A lone tyrosine stands among the leucines, valine and arginines of this site, which lies mostly along the last helix of a DUF1476 family protein from Acetobacteraceae. All structures and binding effects described here are computed predictions, not laboratory measurements.

Target sequence: MTQIQTALAADITLHSLEQATAESPRARRNLLIGLWAGRRLGLPEAELPRYALDVMWVDHAEPGDADVIHKLAADFDAAGCCVGDEALRSELTVAQRRAYAETVLHLL

Starting binder, a 66-residue miniprotein: SEIEEERERLKRIFRLLMKSDVGDSPEVQRLVEKLYRLLYESPSVSREEIEEIKREIRELAEMIAQ

Modelled complex:
């Protein structure tokens, strides 16, 4: 079981997800984009960790970002939010750069 | 040893920087080249050299994470 899978077996908190993703830039990217998207969707803060985890679950670790983009686009469409594919990909690029930098800082 | 542990940590960081889109900028490329020389072209590494490169990595990563 990974640290992410362990978080699923307990009450999900932002702290537990931050700990579980500290050494994986891809997992951390998905945490960051999930938090951003959850806030943009208007979810209460208490629901953000679960939403971010749902984003992590759709990432099948294959090349490209299609599964994550598809989920976010579908969720924004269902909520009536005007967030297009270009904006989603731009935010994912920002999240990826930040995730790598934060992983490097954690490893120092 | 402490220096060996630091070298292994820096090797892991080197591999992360080689794989990331973060590595597209000239500043990151210069740091990656400096890391490569320190880790693989030098027969020994001083504590001072390790502390200097750690500071450079931290400064760059903090700027990117903003």
């Amino acid at each position: 079981m990974t640290q992410i899978q362990t978080a699923l077996a307990a009450d999900i908190t932002l702290h537990s997800l931050e700990q579980a993703t500290a050494e994986s830039p891809r997992a951390r990217r998905n945490l960051l984009i999930g938090l951003w998207a959850g806030r943009r969707l208007g979810l209460p803060e208490a629901e953000l960790p679960r939403y971010a985890l749902d984003v992590m679950w759709v990432d099948h670790a294959e090349p490209g970002d299609a599964d994550v983009i598809h989920k976010l686009a579908a969720d924004f469409d269902a909520a009536g939010c005007c967030v297009g594919d270009e904006a989603l990909r731009s935010e994912l690029t920002v999240a990826q750069r930040r995730a790598y930098a934060e992983t490097v800082l954690h490893l120092l | 040893s402490e220096i060996e542990e630091e070298r292994e940590r820096l090797k892991r960081i080197f591999r992360l920087l080689m794989k990331s889109d973060v590595g597209d900028s000239p500043e990151v490329q210069r740091l990656v080249e400096k890391l490569y020389r320190l880790l693989y072209e030098s027969p020994s590494v001083s504590r001072e050299e390790i502390e200097e490169i750690k500071r450079e990595i931290r400064e760059l990563a903090e700027m990117i994470a903003q």

Binder helices 1 and 3 face the target's V104, L105, L107 and L108, while the loop after helix 1 meets R97 and the tyrosine, Y100. Each step edits the incumbent, the best binder so far. Residues numbered above 66 are the target's, and lower numbers are the binder's unless stated otherwise.

Step 1. What does R9E+V22A do?

Result: The modelled interface is about as good as before, and the incumbent stays. In helix 1, E9 gives up arginine's contact with L107 and L108, while the smaller A22 only grazes R97 from the loop. Neither original contact seems essential here.

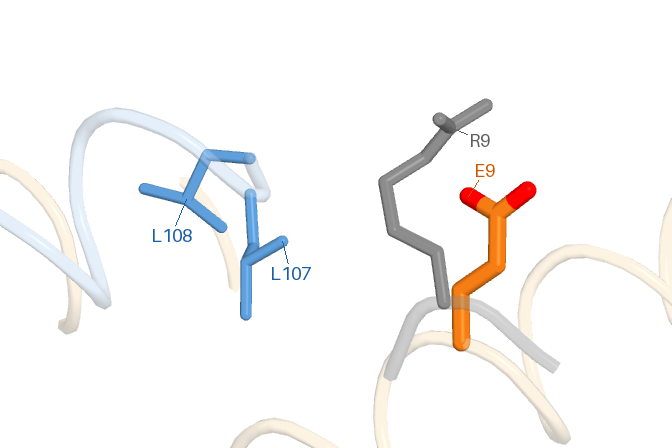
R9E beside target L107 and L108, with the old side chain gray, the new one orange and target residues blue. Throughout, dashed lines are the polar contacts of just the one model drawn; a bond that most other predictions lack is treated as absent in the text.

Step 2. How does R7V+I64L fare?

Result: It is expected to enhance affinity and becomes the incumbent. Position 7 has no steady target contact either way. In helix 3, L64 still lies against R97 and A101 and adds a hydrogen bond from its backbone to R97. V22 gains Y100, while E62 leaves L105. Leucine, branching farther from the backbone than isoleucine, may fit better, though its effect is not isolated.

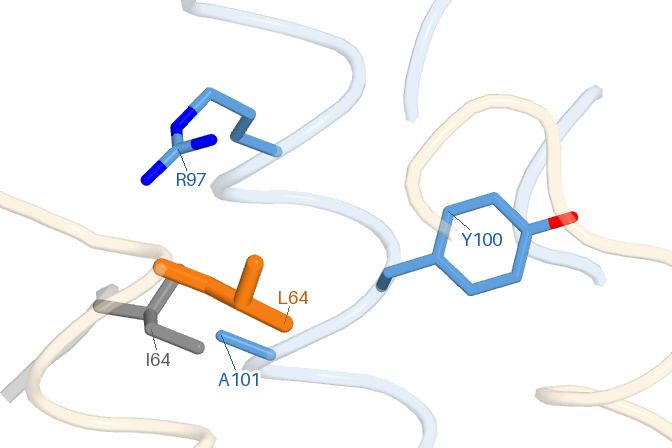
I64L with target R97, Y100 and A101.

Step 3. What follows from R12K+K54R?

Result: The pair is expected to hurt. R12, in helix 1, forms a salt bridge with target E23 and rests on L107, but K12 holds neither. R54, in helix 3, touches L108 as lysine did. Lysine keeps the charge yet lacks arginine's reach and broad hydrogen-bonding tip, a plausible cause of the loss.

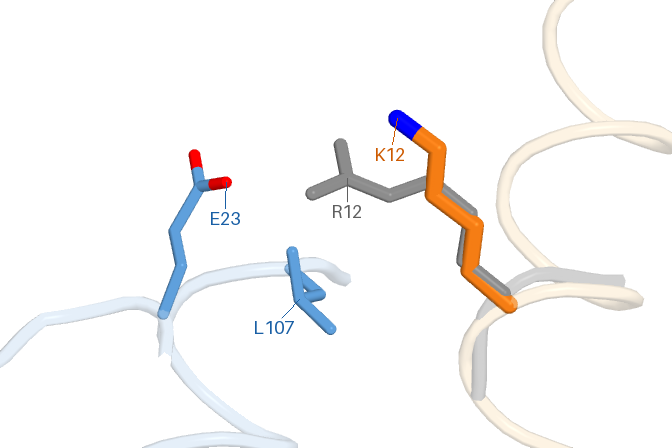
R12K with target E23 and L107.

Step 4. How does K11R+V22Y+K54R compare?

Result: This is expected to be a weaker binder. Position 11 stays off the interface, and R54 keeps L108. Y22 hydrogen-bonds to the backbone of R97 but leaves Y100, and L64 loses its hold on R97. The new bond may come at the expense of older contacts.

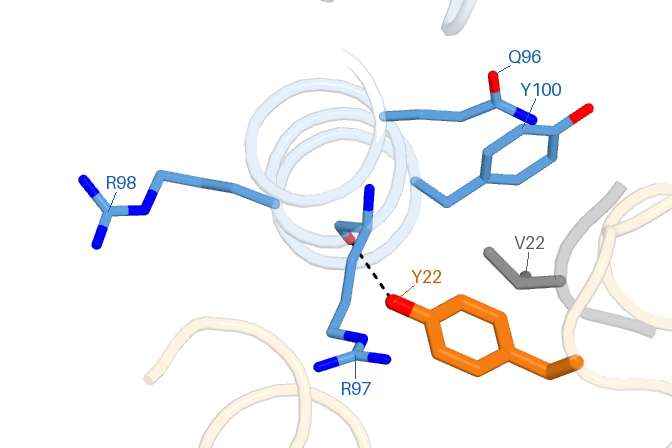
V22Y with target Q96, R97, R98 and Y100.

Step 5. And R12K+V22Y+K54R?

Result: The modelled interface deteriorates. K12 retains L107 but not the salt bridge to target E23. Y22 lies against R97 and Y100, and R54 against L108. Although S20 gains a hydrogen bond to Y100, I13 slips off V104 and L64 no longer nestles against R97. Steps 3 to 5 all share K54R, so it too remains suspect.

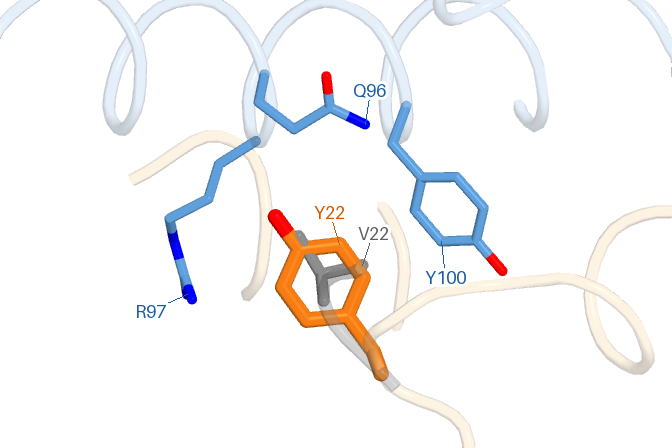
V22Y with target Q96, R97 and Y100.

Step 6. What happens with D21P+V22Y, both in the loop?

Result: Predicted affinity is essentially unchanged, so the incumbent stands. P21 trades aspartate's hydrogen bond with Q96 for contact with Y100. Y22 keeps both of valine's partners and bonds to the R97 backbone, while L64 loses its packing there. Gains and losses may cancel.

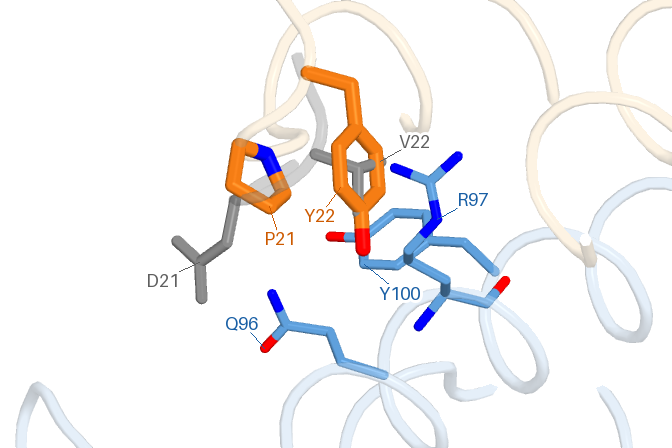
V22Y and D21P with target Q96, R97 and Y100.

Step 7. What is the effect of L16A+A61D+L64I?

Result: It is expected to reduce affinity sharply. In helix 1, A16 keeps target P25 but loses L107. D61 puts a charge against Y100 and L105, where alanine sat neatly on A101 and L105, and I64 lacks the backbone bond to R97. The whole binder shifts, perhaps because a carboxylate is costly to bury on this nonpolar surface.

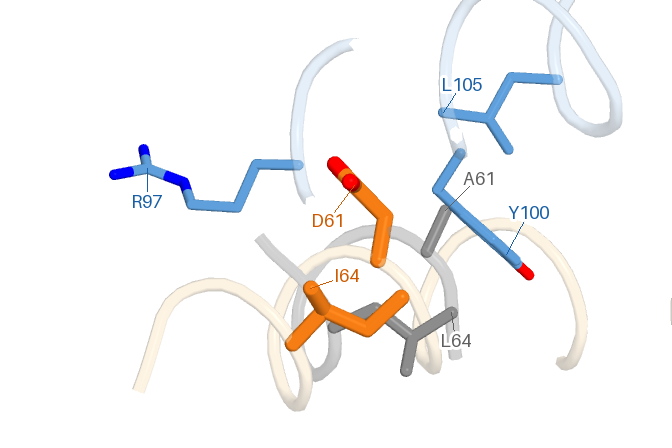
L64I and A61D with target R97, Y100 and L105, the old binder laid onto the new pose.

Step 8. Where does V22I+R58P+L64I lead?

Result: The variant is less likely to bind, by the model. I22 keeps R97 and Y100, and P58 keeps L105 and L108, but proline probably strains helix 3. I64 loses A101 and the bond to R97, and D21 loses its bond to Q96.

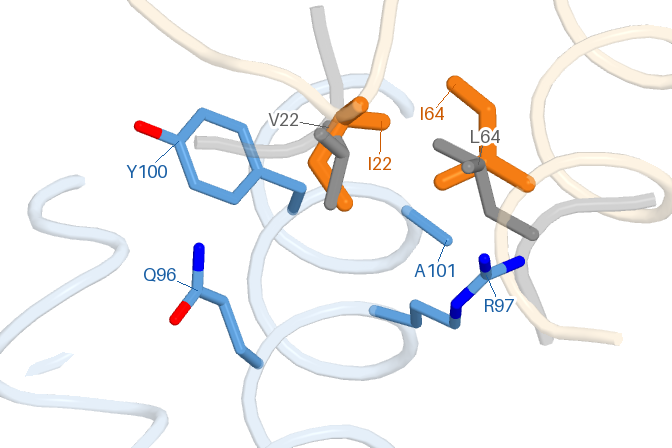
L64I and V22I with target Q96, R97, Y100 and A101.

Step 9. What about R9Y+R12Q+A65E?

Result: This is expected to be a much weaker binder. The model cannot place it reliably, so its contacts are unknown. Both replaced arginines touched L107, and neutral glutamine cannot form the salt bridge with target E23. That loss may contribute, but so may the new charge at the end of helix 3, where A65 brushed R98 and A101.

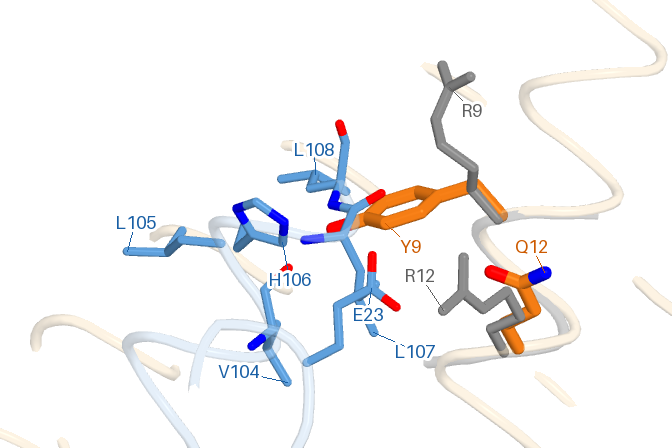
R12Q and R9Y with target E23 and V104 through L108, the variant laid onto the earlier pose.

Step 10. How does L16I+I57V+L64I perform?

Result: These edits are expected to hurt. I16 keeps target P25 and exchanges L107 for Y100. In helix 3, the shorter V57 still reaches L108, while I64 again lacks the bond to R97. The loop loses the D21 bond to Q96 and the V22 contact with Y100. Every return to I64 has fared worse, though always alongside other edits.

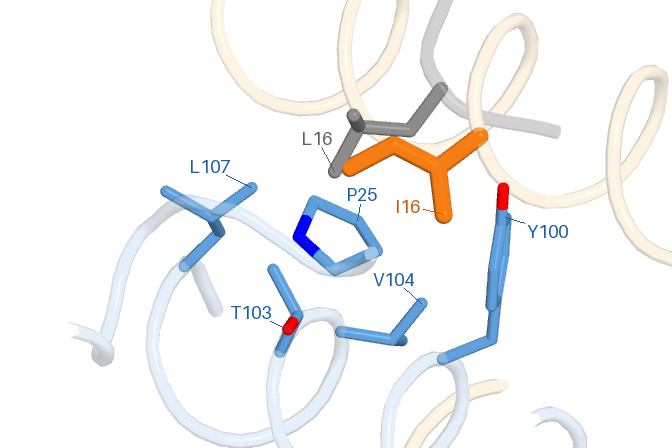
L16I with target P25, Y100, T103, V104 and L107.

Step 11. What comes of R9D+K19E+I57Y?

Result: Binding is far less likely, by the model, which finds no dependable placement. R9 had touched L107 and L108, K19 had skimmed Y100 from helix 1, and I57 had rested on L108. Tyrosine may be too bulky at 57, and the charge reversals may add to the cost, although step 1 tolerated an acid at 9.

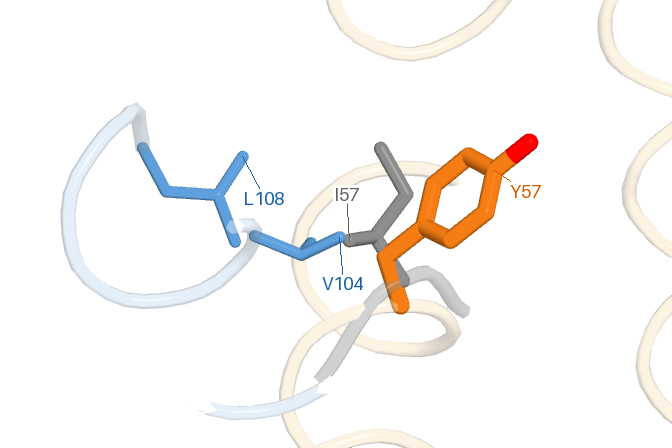
I57Y with target V104 and L108.

Step 12. How does K19S+D21P+I53A turn out?

Result: The modelled interface deteriorates greatly. S19 drops a faint contact with Y100, P21 cannot hydrogen-bond to Q96, and I13 leaves V104. These changes hardly explain the size of the fall, since step 6 tolerated P21. Position 53 has no steady target contact, but shrinking it might loosen helix 3 against the rest of the binder.

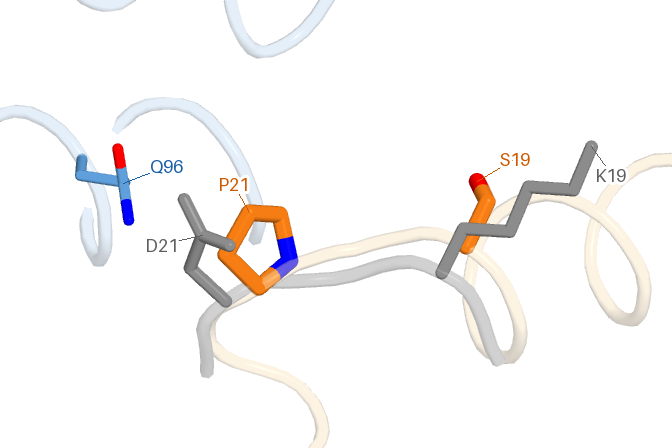
D21P and K19S with target Q96.

Step 13. What does D21V+V22W+R58I bring?

Result: A large reduction in affinity is expected. V21 touches Q96 without a hydrogen bond, W22 keeps R97 and Y100, and I58 keeps L105 and L108. L64 loses its packing with R97, possibly crowded by tryptophan. With so much preserved, the contacts explain little of the drop.

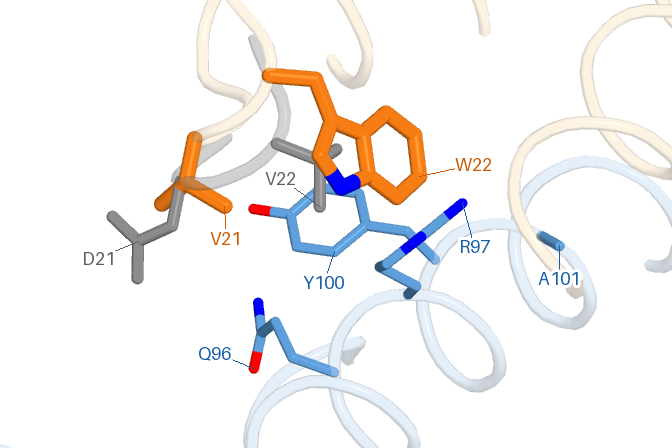
V22W and D21V with target Q96, R97, Y100 and A101.

Step 14. What is the outcome of R12K+R15N+D21P?

Result: The design is expected to bind more weakly. Position 15, in helix 1, stays clear of the target, and P21 gives up Q96 for a glancing touch on Y100. K12 keeps L107 but again misses target E23. A loss without K54R strengthens the case for arginine at 12.

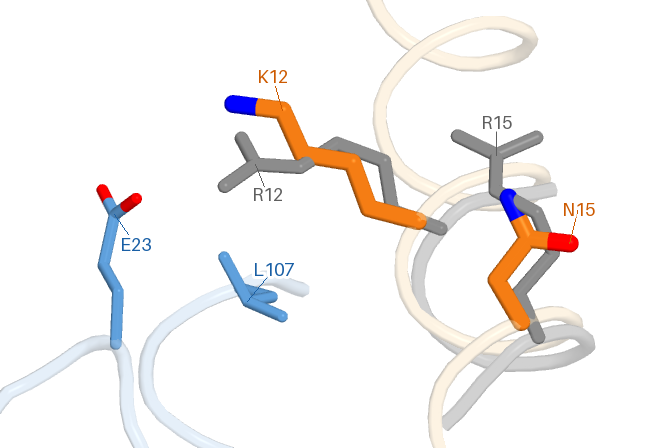
R12K and R15N with target E23 and L107.

Step 15. What results from L16I+V22L+M63F?

Result: The modelled interface improves, making this the incumbent. I16 moves from target P25 and L107 to Y100, and L22 keeps Y100 while releasing R97. In helix 3, F63 preserves methionine's backbone bond to R97. L17 and I57 both gain V104. Closer nonpolar packing around Y100 and V104 may explain the gain, but no single edit earns the credit, and L16I also appeared in the weaker step 10.

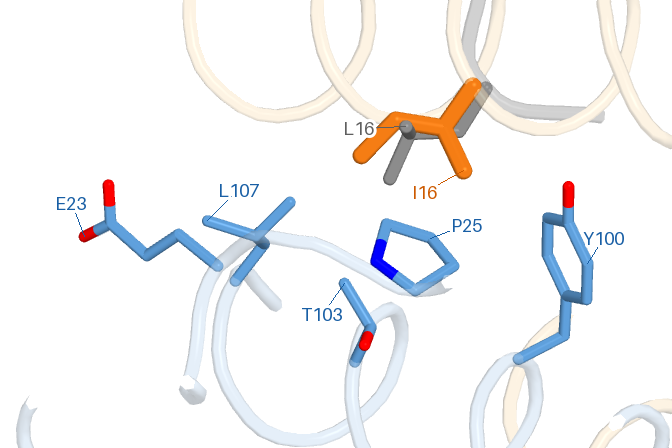
L16I with target E23, P25, Y100, T103 and L107.

Step 16. How does R9G+L22Y+I57T fare?

Result: It is expected to reduce affinity, and the incumbent stays. G9 loses the hydrogen bond that R9 now makes to the L107 backbone, and glycine tends to weaken helices. The smaller, more polar T57 keeps L108 but loses V104. Y22 leaves Y100 to bond with the R97 backbone, while F63 and L64 lose their bonds to R97, and D21 its bond to Q96.

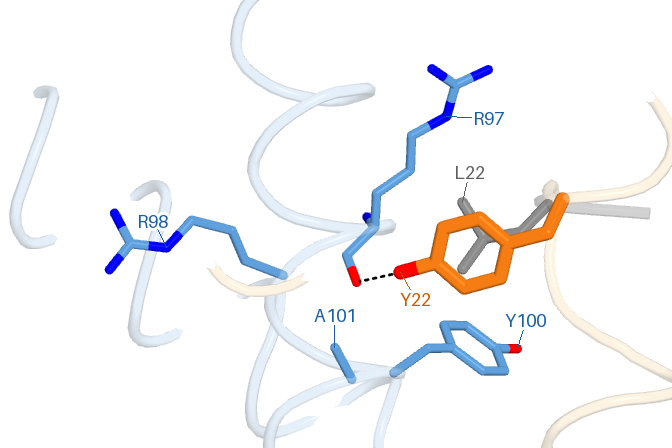
L22Y with target R97, R98, Y100 and A101, the old binder laid onto the new pose.

The best design comes from step 15 and carries R7V+L16I+V22L+M63F+I64L. It is expected to be a far stronger binder than the start, and its interface is predicted with confidence.

Final sequence: SEIEEEVERLKRIFRILMKSDLGDSPEVQRLVEKLYRLLYESPSVSREEIEEIKREIRELAEFLAQ

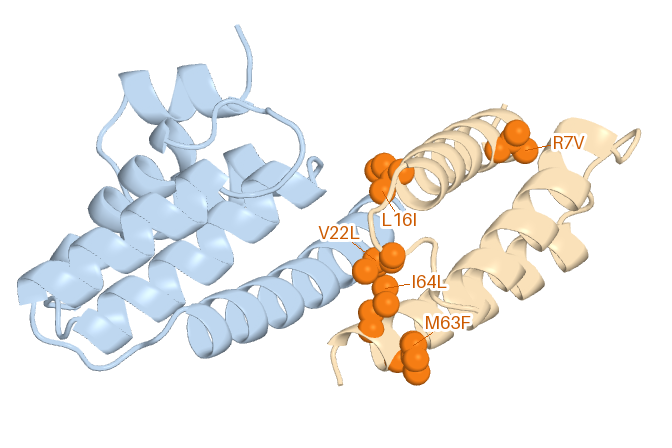
The final complex, with the target pale blue, the binder pale orange and the side chains that differ from the start as orange spheres.

For this target, the predictions favor aliphatic side chains over the nonpolar patch: I13, L17 and I57 against V104 and the terminal leucines, I16 and L22 with the small S20 around Y100, and A61 and L64 beside A101. Around that patch, they favor R12 paired with target E23, backbone bonds from 63 and 64 to R97, and the long side chains of K54 and R58 by L108. R9 and D21 add hydrogen bonds to L107 and Q96, though each was replaced once without predicted cost.

The predictions argue against replacing R12, even with lysine, and against a charge at 61, isoleucine at 64, proline at 58 or any tested substitute for I57. Aromatic side chains at 22 never brought a gain. All these edits came in combinations, so the recurring patterns deserve the most weight.